# Side-chain requirements of an antibody Fv directed at a DUF7793 domain

The target is a DUF7793 domain-containing protein from Bacteroidota, possibly represented here by a single domain: MDHKMWYDTDNDILCLEFTRDYLLEDVDPVINRSIELLEGKPYRQMMIFISKTAKVENRETREKTSQAFVTANIQDVAFVGGSAANRMIAKVMLKTGAVKTQGDFFKSKENGIQWLKSKR

The starting design is an antibody Fv with chains VH and VL: VH: EVQLVQSGAEVKKPGESLKISCKGSGYTFTNFEIGWVRQMPGKGLEWMGVIDPLNSNTRYSPSFQGQVTISADKSISTAYLQWSSLKASDTAMYYCARAALVKKRGIEGYEMAVWGKGTTVTVSS VL: QSVLTQPPSASGTPGQRVTISCSGSSSNIGSNDVYWYQQLPGTAPKLFIYRNKHRPSGVPDRFSGSKSGTSASLAISGLRSEDEADYYCAATDSSLSADVFGTGTKVTVL

Predicted complex (target, then binder):
Amino acid sequence: MDHKMWYDTDNDILCLEFTRDYLLEDVDPVINRSIELLEGKPYRQMMIFISKTAKVENRETREKTSQAFVTANIQDVAFVGGSAANRMIAKVMLKTGAVKTQGDFFKSKENGIQWLKSKR
Amino acid sequence: EVQLVQSGAEVKKPGESLKISCKGSGYTFTNFEIGWVRQMPGKGLEWMGVIDPLNSNTRYSPSFQGQVTISADKSISTAYLQWSSLKASDTAMYYCARAALVKKRGIEGYEMAVWGKGTTVTVSS
Amino acid sequence: QSVLTQPPSASGTPGQRVTISCSGSSSNIGSNDVYWYQQLPGTAPKLFIYRNKHRPSGVPDRFSGSKSGTSASLAISGLRSEDEADYYCAATDSSLSADVFGTGTKVTVL
Repeated sequence: MDHKMWYDTDNDILCLEFTRDYLLEDVDPVINRSIELLEGKPYRQMMIFISKTAKVENRETREKTSQAFVTANIQDVAFVGGSAANRMIAKVMLKTGAVKTQGDFFKSKENGIQWLKSKR
Repeated sequence: EVQLVQSGAEVKKPGESLKISCKGSGYTFTNFEIGWVRQMPGKGLEWMGVIDPLNSNTRYSPSFQGQVTISADKSISTAYLQWSSLKASDTAMYYCARAALVKKRGIEGYEMAVWGKGTTVTVSS
Repeated sequence: QSVLTQPPSASGTPGQRVTISCSGSSSNIGSNDVYWYQQLPGTAPKLFIYRNKHRPSGVPDRFSGSKSGTSASLAISGLRSEDEADYYCAATDSSLSADVFGTGTKVTVL
């Protein structure tokens, strides 16, 4: 898995940036890393940066990702950037996924941060 | 239990090569970076560099760029620090540490919460 | 050439408060978080303070950190004999694109 992950110490948010398309084989490593990086952190929140050229591979990948957020007890996910098509797919994925994990899409990093903080 | 196990003490002569190791256990090795820190006898700590074991991307302190090679073999959860030709001034204790990438205002840094016990390297004629 | 400067030593008697300064610049402490490490004699460093003031689990609350401008400080209240160690500050330096350690302070308990 070569997607970039880091912890934003200003906002206490785990960040993920897709460096290429998000594939089915990425789901388990990303979620495992998310669990380990969120250990001992005050909030179980993620921000996911979607480039205009990256896409989620298929329906199976989206379904597995939705279930993985629930299993990892990730409570809130903000998606930032991406194409209009990618944003629509992310919104549908979150609506049909787990009731327990909240998610929304934002054009700007700042709006995503404010939304995540409002859920605290 | 998260542990970093470093290879044993080394006694070498100037001009010899050396590769020392740092094996991680109790966690998913590719989920964290490994940093290396030098401590010369009676001196302070010096940050040498860091590796992401997943993709082998490295970052070196300017003082160590070109002086050592940091590498990793993720298949055996092991990071390495390597010299092609040792000098007497390489005599030191070398620590590895598990590092987590953090960002503040876009600036990348590393939190080093778990440390190995160190490898003593002695280089003398 | 250390970019983070600490006094070489500090001392106190048991129960006293000891403070250790760490002097940097706008490219490190001024812009980035400060970390503190304790190194007991003959052992590996241990993270004692992260992100200026937070303590990892297991670090006594008599240790506290602060930062102002381009300087940081570690305070040890209620000094104990087991606090005798070397203490290092650390921060990312954006101009070097690297982390840096301070010069170190040896704390002696009299």

The site has two main parts. One is the target's N-terminal strand, which runs through Trp6 and Tyr7 into a turn at Thr9 and Asp10. The other is a helix bearing Asn32, Arg33, Glu36 and Leu37, followed by a loop. In the starting design, CDR-H3 lies along the strand, CDR-H1 meets the helix, and CDR-L2 reaches the turn.

Every structure and outcome described here is computed, and none rests on a binding measurement. Each trial mutates the parent sequence, meaning the best design up to that point, and is judged against it. Binder residues are labelled VH or VL and numbered sequentially along each chain, not by an antibody numbering scheme.

## CDR-H3 along the N-terminal strand

The first trial combines VH Val102→Ile with VH Lys104→Tyr. The valine rests against target Thr9, and the lysine forms a salt bridge with target Asp10. Carrying both mutations, the binder is predicted to be greatly impaired relative to the parent sequence. No reliable complex emerges. Tyrosine cannot supply the positive charge that Asp10 pairs with, which is a plausible cause, although the two changes are not separated.

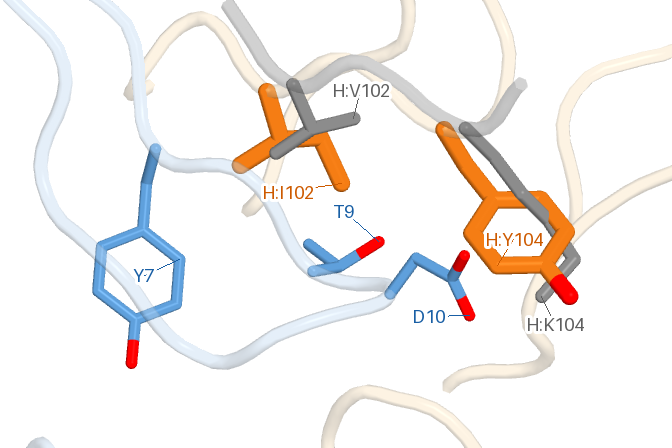
VH Val102→Ile and Lys104→Tyr near target Tyr7, Thr9 and Asp10, with old side chains in gray, new ones in orange and target residues in blue. Throughout, dashed lines are the polar contacts of just the one model drawn; a bond that most other predictions lack is treated as absent in the text.

The next trial pairs VH Leu101→Ile with VH Glu108→Arg. The leucine lies against target Trp6 and shares a backbone hydrogen bond with Tyr7, while the glutamate pairs with target Lys4. In this model, the mutations appear to leave the binder far worse at binding the target. Its placement becomes uncertain. Arginine would turn an attraction to Lys4 into a repulsion, and isoleucine, branched next to the backbone, may fit the tryptophan less well.

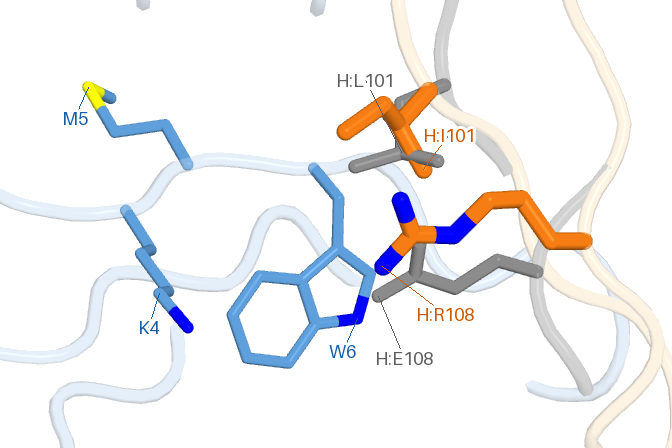
VH Leu101→Ile and Glu108→Arg beside target Lys4, Met5 and Trp6.

## CDR-H1 at the helix and CDR-H3 at the turn

VH Phe32→Leu replaces an aromatic ring that covers target Glu36 and Leu37. The predicted call is much worse. The variant has no dependable binding orientation. In this sequence context, the smaller leucine may be unable to stand in for the ring against the helix.

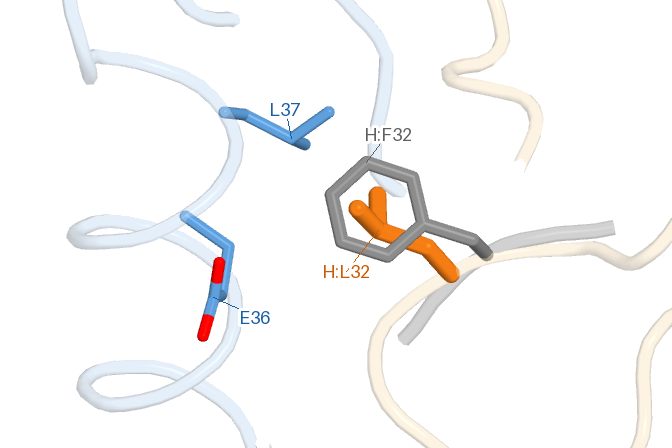
VH Phe32→Leu facing target Glu36 and Leu37.

VH Tyr27→Gln is then tried together with VH Val102→Ile. The tyrosine only grazes target Glu36, and the valine contacts target Thr9. For this variant, predicted binding improves greatly, and it becomes the parent sequence. VH Ile102 keeps the Thr9 contact, whereas VH Gln27 makes no lasting contact with the target.

The surrounding contacts shift as well. VH Thr28 gives up its hydrogen bonds to target Asn32 and Glu36, while VH Asn31 settles against Asn32. Target Arg33 gains a backbone hydrogen bond with VH Thr30 and a salt bridge with VH Asp52. This suggests that the binder sits differently on the helix, but neither mutation can be credited alone. The result does show that isoleucine is tolerable at VH 102, which casts more suspicion on VH Lys104→Tyr in the first trial.

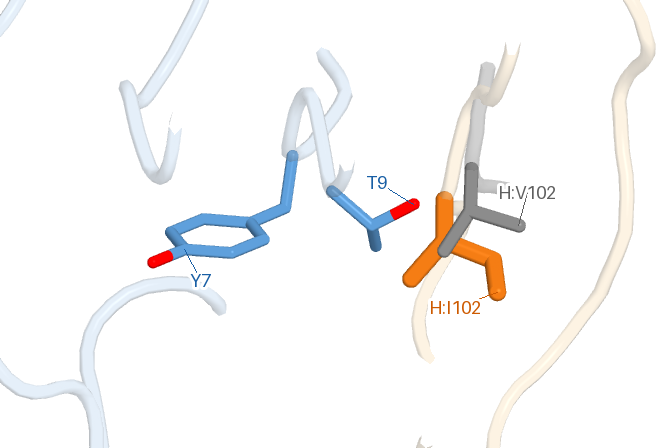
VH Val102→Ile next to target Tyr7 and Thr9.

## Side-chain shape and backbone pairing in the VH loops

VH Asp52→Gly and VH Leu101→Phe alter the salt bridge to target Arg33 and the residue that meets target Trp6 and Tyr7. With these mutations, the binder is expected to be severely impaired compared with the parent sequence. The model cannot place it with confidence. Glycine removes the carboxylate and may loosen CDR-H2, while a phenyl ring may crowd Trp6. Either could account for the loss.

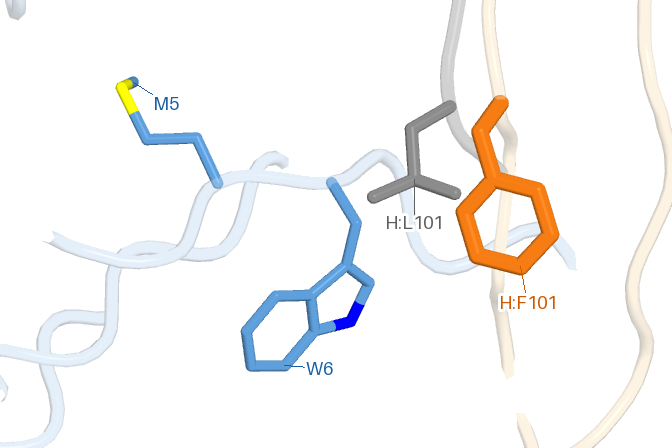
VH Leu101→Phe near target Met5 and Trp6, with the variant overlaid on the earlier design's pose.

The following trial makes VH Lys103→Ile and VH Lys104→Arg. VH Lys103 lies against target Trp6 and pairs its backbone with Tyr7 and Thr9, and VH Lys104 bridges to target Asp10. In the model, this pair appears to make binding much weaker. No well-defined complex remains. Arginine preserves the positive charge, so the explanation probably lies in shape, whether the bulkier guanidinium group or the substitution of a short, branched side chain for a long, flexible one beside Trp6.

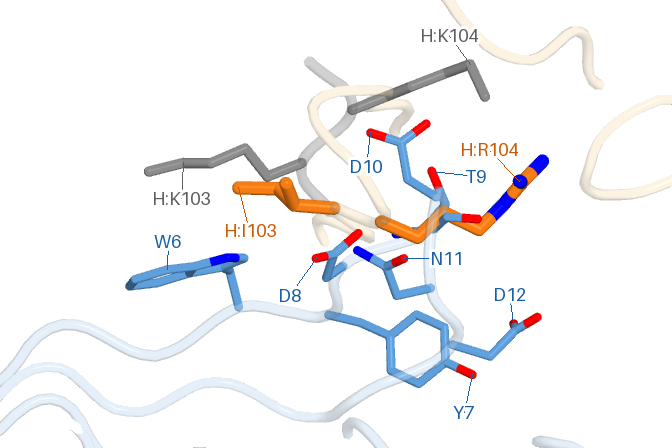
VH Lys103→Ile and Lys104→Arg along target Trp6 to Asp12, with the variant overlaid on the earlier design's pose.

VH Ile102→Val restores the original residue against target Thr9, and is accompanied by VH Lys103→Glu at the position touching Trp6, Tyr7 and Thr9. The computed verdict is far worse. The binder again lacks a credible placement. Valine supported a complex in the starting design, so the glutamate is the likelier problem. It brings negative charge toward a segment containing target Asp8, Asp10 and Asp12, and offers less hydrocarbon to Trp6. The reversion may also contribute.

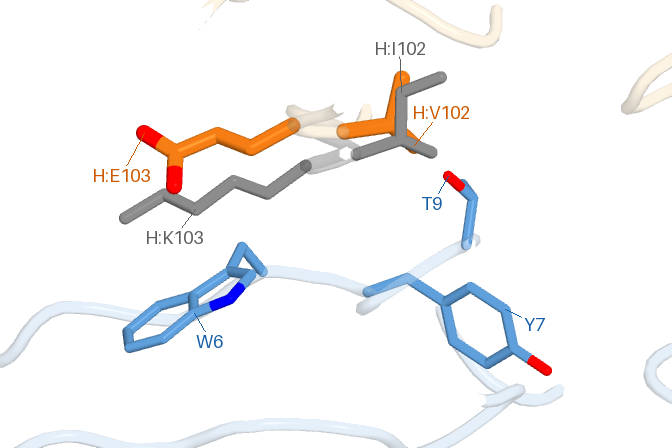
VH Ile102→Val and Lys103→Glu beside target Trp6, Tyr7 and Thr9.

VH Asn31→Leu is combined with VH Ile102→Leu. The asparagine touches target Asn32 and has a backbone hydrogen bond with Arg33, and the isoleucine contacts target Thr9. Binding of this variant probably deteriorates sharply, according to the model. Its orientation on the target is unresolved. Leucine at VH 31 would put a nonpolar group on a polar stretch of helix. At VH 102, it lacks the β-branching shared by valine and isoleucine, which may help keep the loop extended.

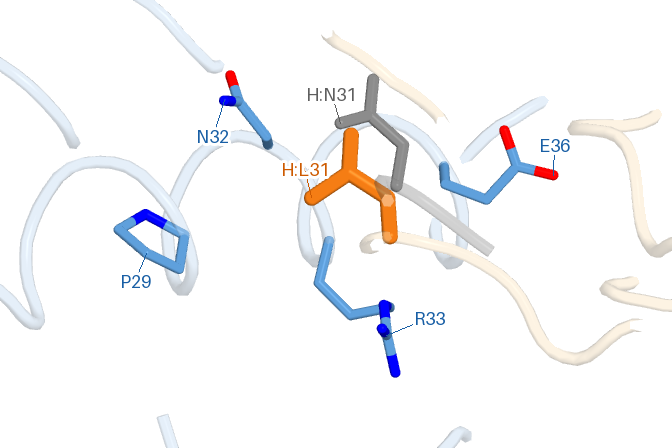
VH Asn31→Leu near target Pro29, Asn32, Arg33 and Glu36, with the variant overlaid on the earlier design's pose.

## Around Glu36 and Asp10

VH Arg98→Leu changes a residue at the base of CDR-H3 that forms a salt bridge with target Glu36 in the parent sequence. Carrying this single mutation, the binder is predicted to be markedly impaired. No trustworthy complex is obtained. The likely reason is that Glu36 loses its countercharge, although arginine at this position also commonly supports the conformation of CDR-H3.

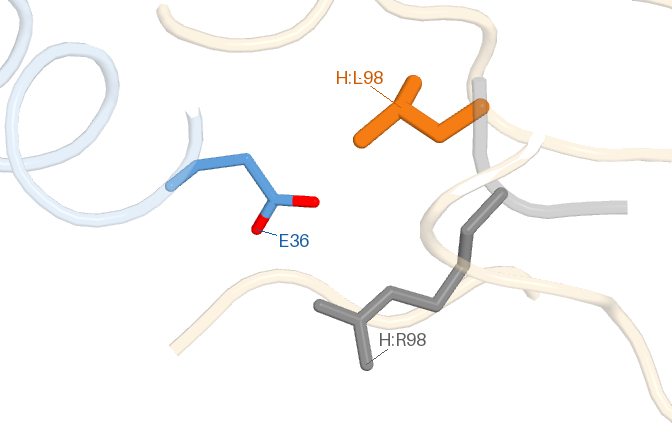
VH Arg98→Leu opposite target Glu36.

VH Phe32→Leu is next tested alongside VL Tyr50→Asp. The phenylalanine now contacts only target Glu36, and the tyrosine, a framework residue, has no persistent target contact. In this model, the pair appears to leave the binder better at binding the target, and the variant becomes the parent sequence. VH Leu32 touches both Glu36 and Leu37, while VL Asp50 stays out of steady contact.

The same leucine was strongly unfavorable in the starting design, so its effect evidently depends on context. The rearranged helix contacts may now accommodate it, or the VL aspartate may compensate indirectly. This trial cannot distinguish the two.

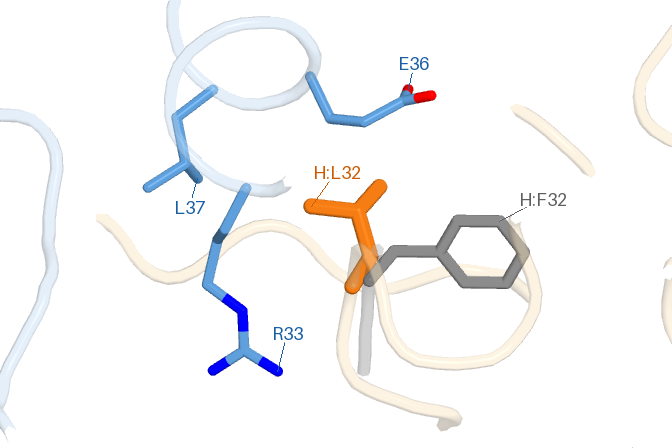
VH Phe32→Leu against target Arg33, Glu36 and Leu37.

Another trial joins VH Lys103→Leu to VH Arg105→Lys. The lysine contacts target Trp6, Tyr7 and Thr9, and the arginine has a backbone hydrogen bond with target Asp10. The predicted call is much worse. The model finds no convincing arrangement of the complex. Isoleucine, glutamate and leucine at VH 103 all remove a long, positive side chain beside an acidic turn, which may be their common defect. Each comes with a second mutation, however, so this remains an inference.

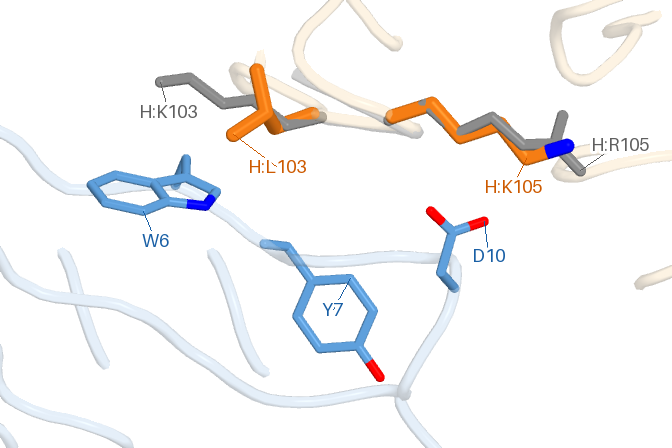
VH Lys103→Leu and Arg105→Lys near target Trp6, Tyr7 and Asp10.

## The Lys41 loop and the VL edge

VH Glu111→Ala shortens a CDR-H3 residue that forms a salt bridge with target Lys41. For this variant, predicted binding deteriorates, though less drastically than with the other unfavorable mutations so far. The alanine makes no stable target contact. The ion pair thus seems to strengthen the interface without being required for a complex to form.

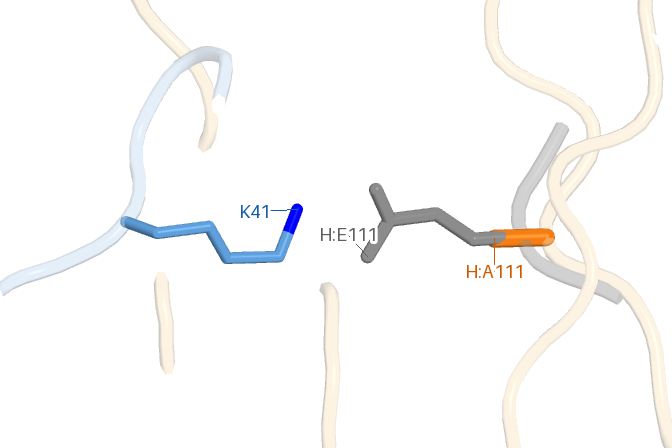
VH Glu111→Ala opposite target Lys41.

VL Arg51→Asp reverses the charge of a CDR-L2 residue that lies against target Thr9 and Lys41 and bridges to Asp12. Relative to the parent sequence, the mutant is expected to be greatly impaired in binding. It has no reliable docked position. Aspartate would probably repel Asp12, and it is too short to reproduce the arginine's other contacts. Any attraction to Lys41 apparently fails to compensate.

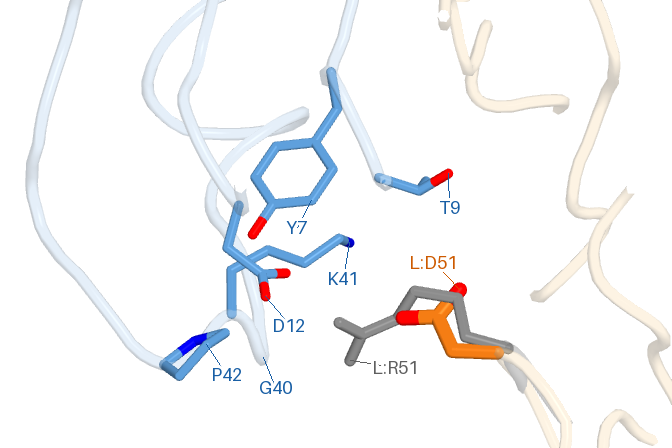
VL Arg51→Asp among target Tyr7, Thr9, Asp12, Gly40, Lys41 and Pro42, with the variant overlaid on the earlier design's pose.

VH Ala100→Met enlarges a CDR-H3 residue that only brushes target Leu37. In the model, this appears to leave the binder far worse at binding the target. The methionine does make fuller contact with Leu37, but the salt bridge between VH Glu111 and target Lys41 disappears. The penalty is greater than that of truncating VH Glu111, which suggests that the added bulk disturbs more than this one ion pair.

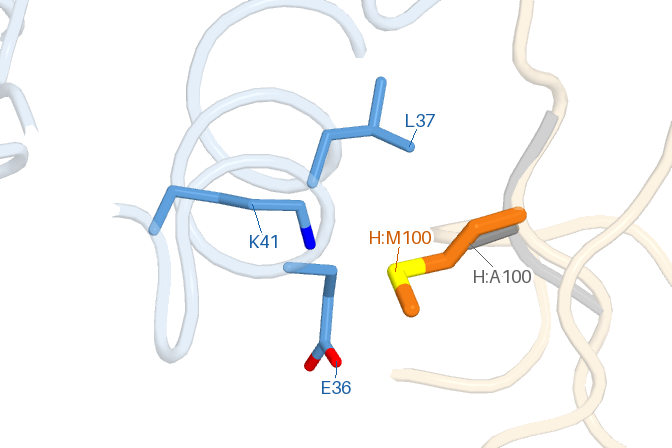
VH Ala100→Met near target Glu36, Leu37 and Lys41.

VL Asn32→Gln adds a methylene group to a CDR-L1 residue with no sustained target contact. The computed verdict is better, and the variant becomes the parent sequence. The glutamine likewise makes no steady contact. The only new feature is that the positive charges of VL Arg51 and target Lys41 come close together, so the contacts do not explain the gain.

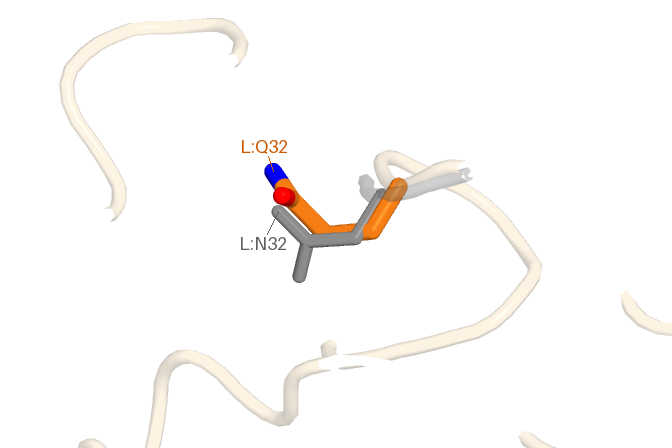
VL Asn32→Gln, with no target residue close enough to be drawn.

## The resulting complex

The best design overall carries VH Tyr27→Gln, Phe32→Leu and Val102→Ile, together with VL Asn32→Gln and Tyr50→Asp. It is predicted to bind far better than the starting design, and its interface is modelled with confidence.

Its sequence is: VH: EVQLVQSGAEVKKPGESLKISCKGSGQTFTNLEIGWVRQMPGKGLEWMGVIDPLNSNTRYSPSFQGQVTISADKSISTAYLQWSSLKASDTAMYYCARAALIKKRGIEGYEMAVWGKGTTVTVSS VL: QSVLTQPPSASGTPGQRVTISCSGSSSNIGSQDVYWYQQLPGTAPKLFIDRNKHRPSGVPDRFSGSKSGTSASLAISGLRSEDEADYYCAATDSSLSADVFGTGTKVTVL

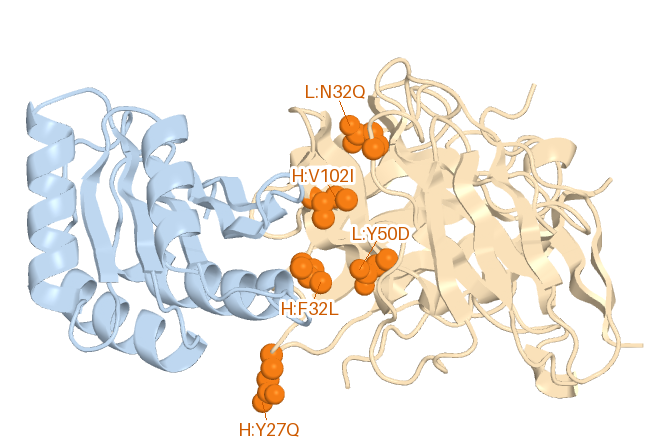
The whole final complex, with the target in pale blue, the binder in pale orange and the side chains that differ from the start as orange spheres.

## What the target asks of a binder

Along the N-terminal strand, the predictions favor an extended CDR-H3 whose backbone pairs with target Tyr7 and Thr9. VH Leu101 and Lys103 lie against Trp6, a β-branched residue at VH 102 meets Thr9, and VH Lys104 and Arg105 engage Asp10. These preferences come from paired mutations, so they apply more firmly to the segment than to any one position.

The clearest individual preferences are for complementary charges. Single mutations support VH Arg98 opposite target Glu36, VL Arg51 opposite Asp12 and, less strongly, VH Glu111 opposite Lys41. At the helix, the favored design also has an acidic VH Asp52 facing Arg33, a polar VH Asn31 beside Asn32, and a small VH Ala100 near Leu37. VH 32 offers a hydrophobic side chain to Glu36 and Leu37, with leucine favored only in the company of other changes.

The predictions argue against removing or reversing these charges, enlarging VH 100, or assuming that conservative exchanges in CDR-H3 are harmless. They also favor exploring the periphery, since every improved variant includes a mutation at a position with little or no direct contact with the target.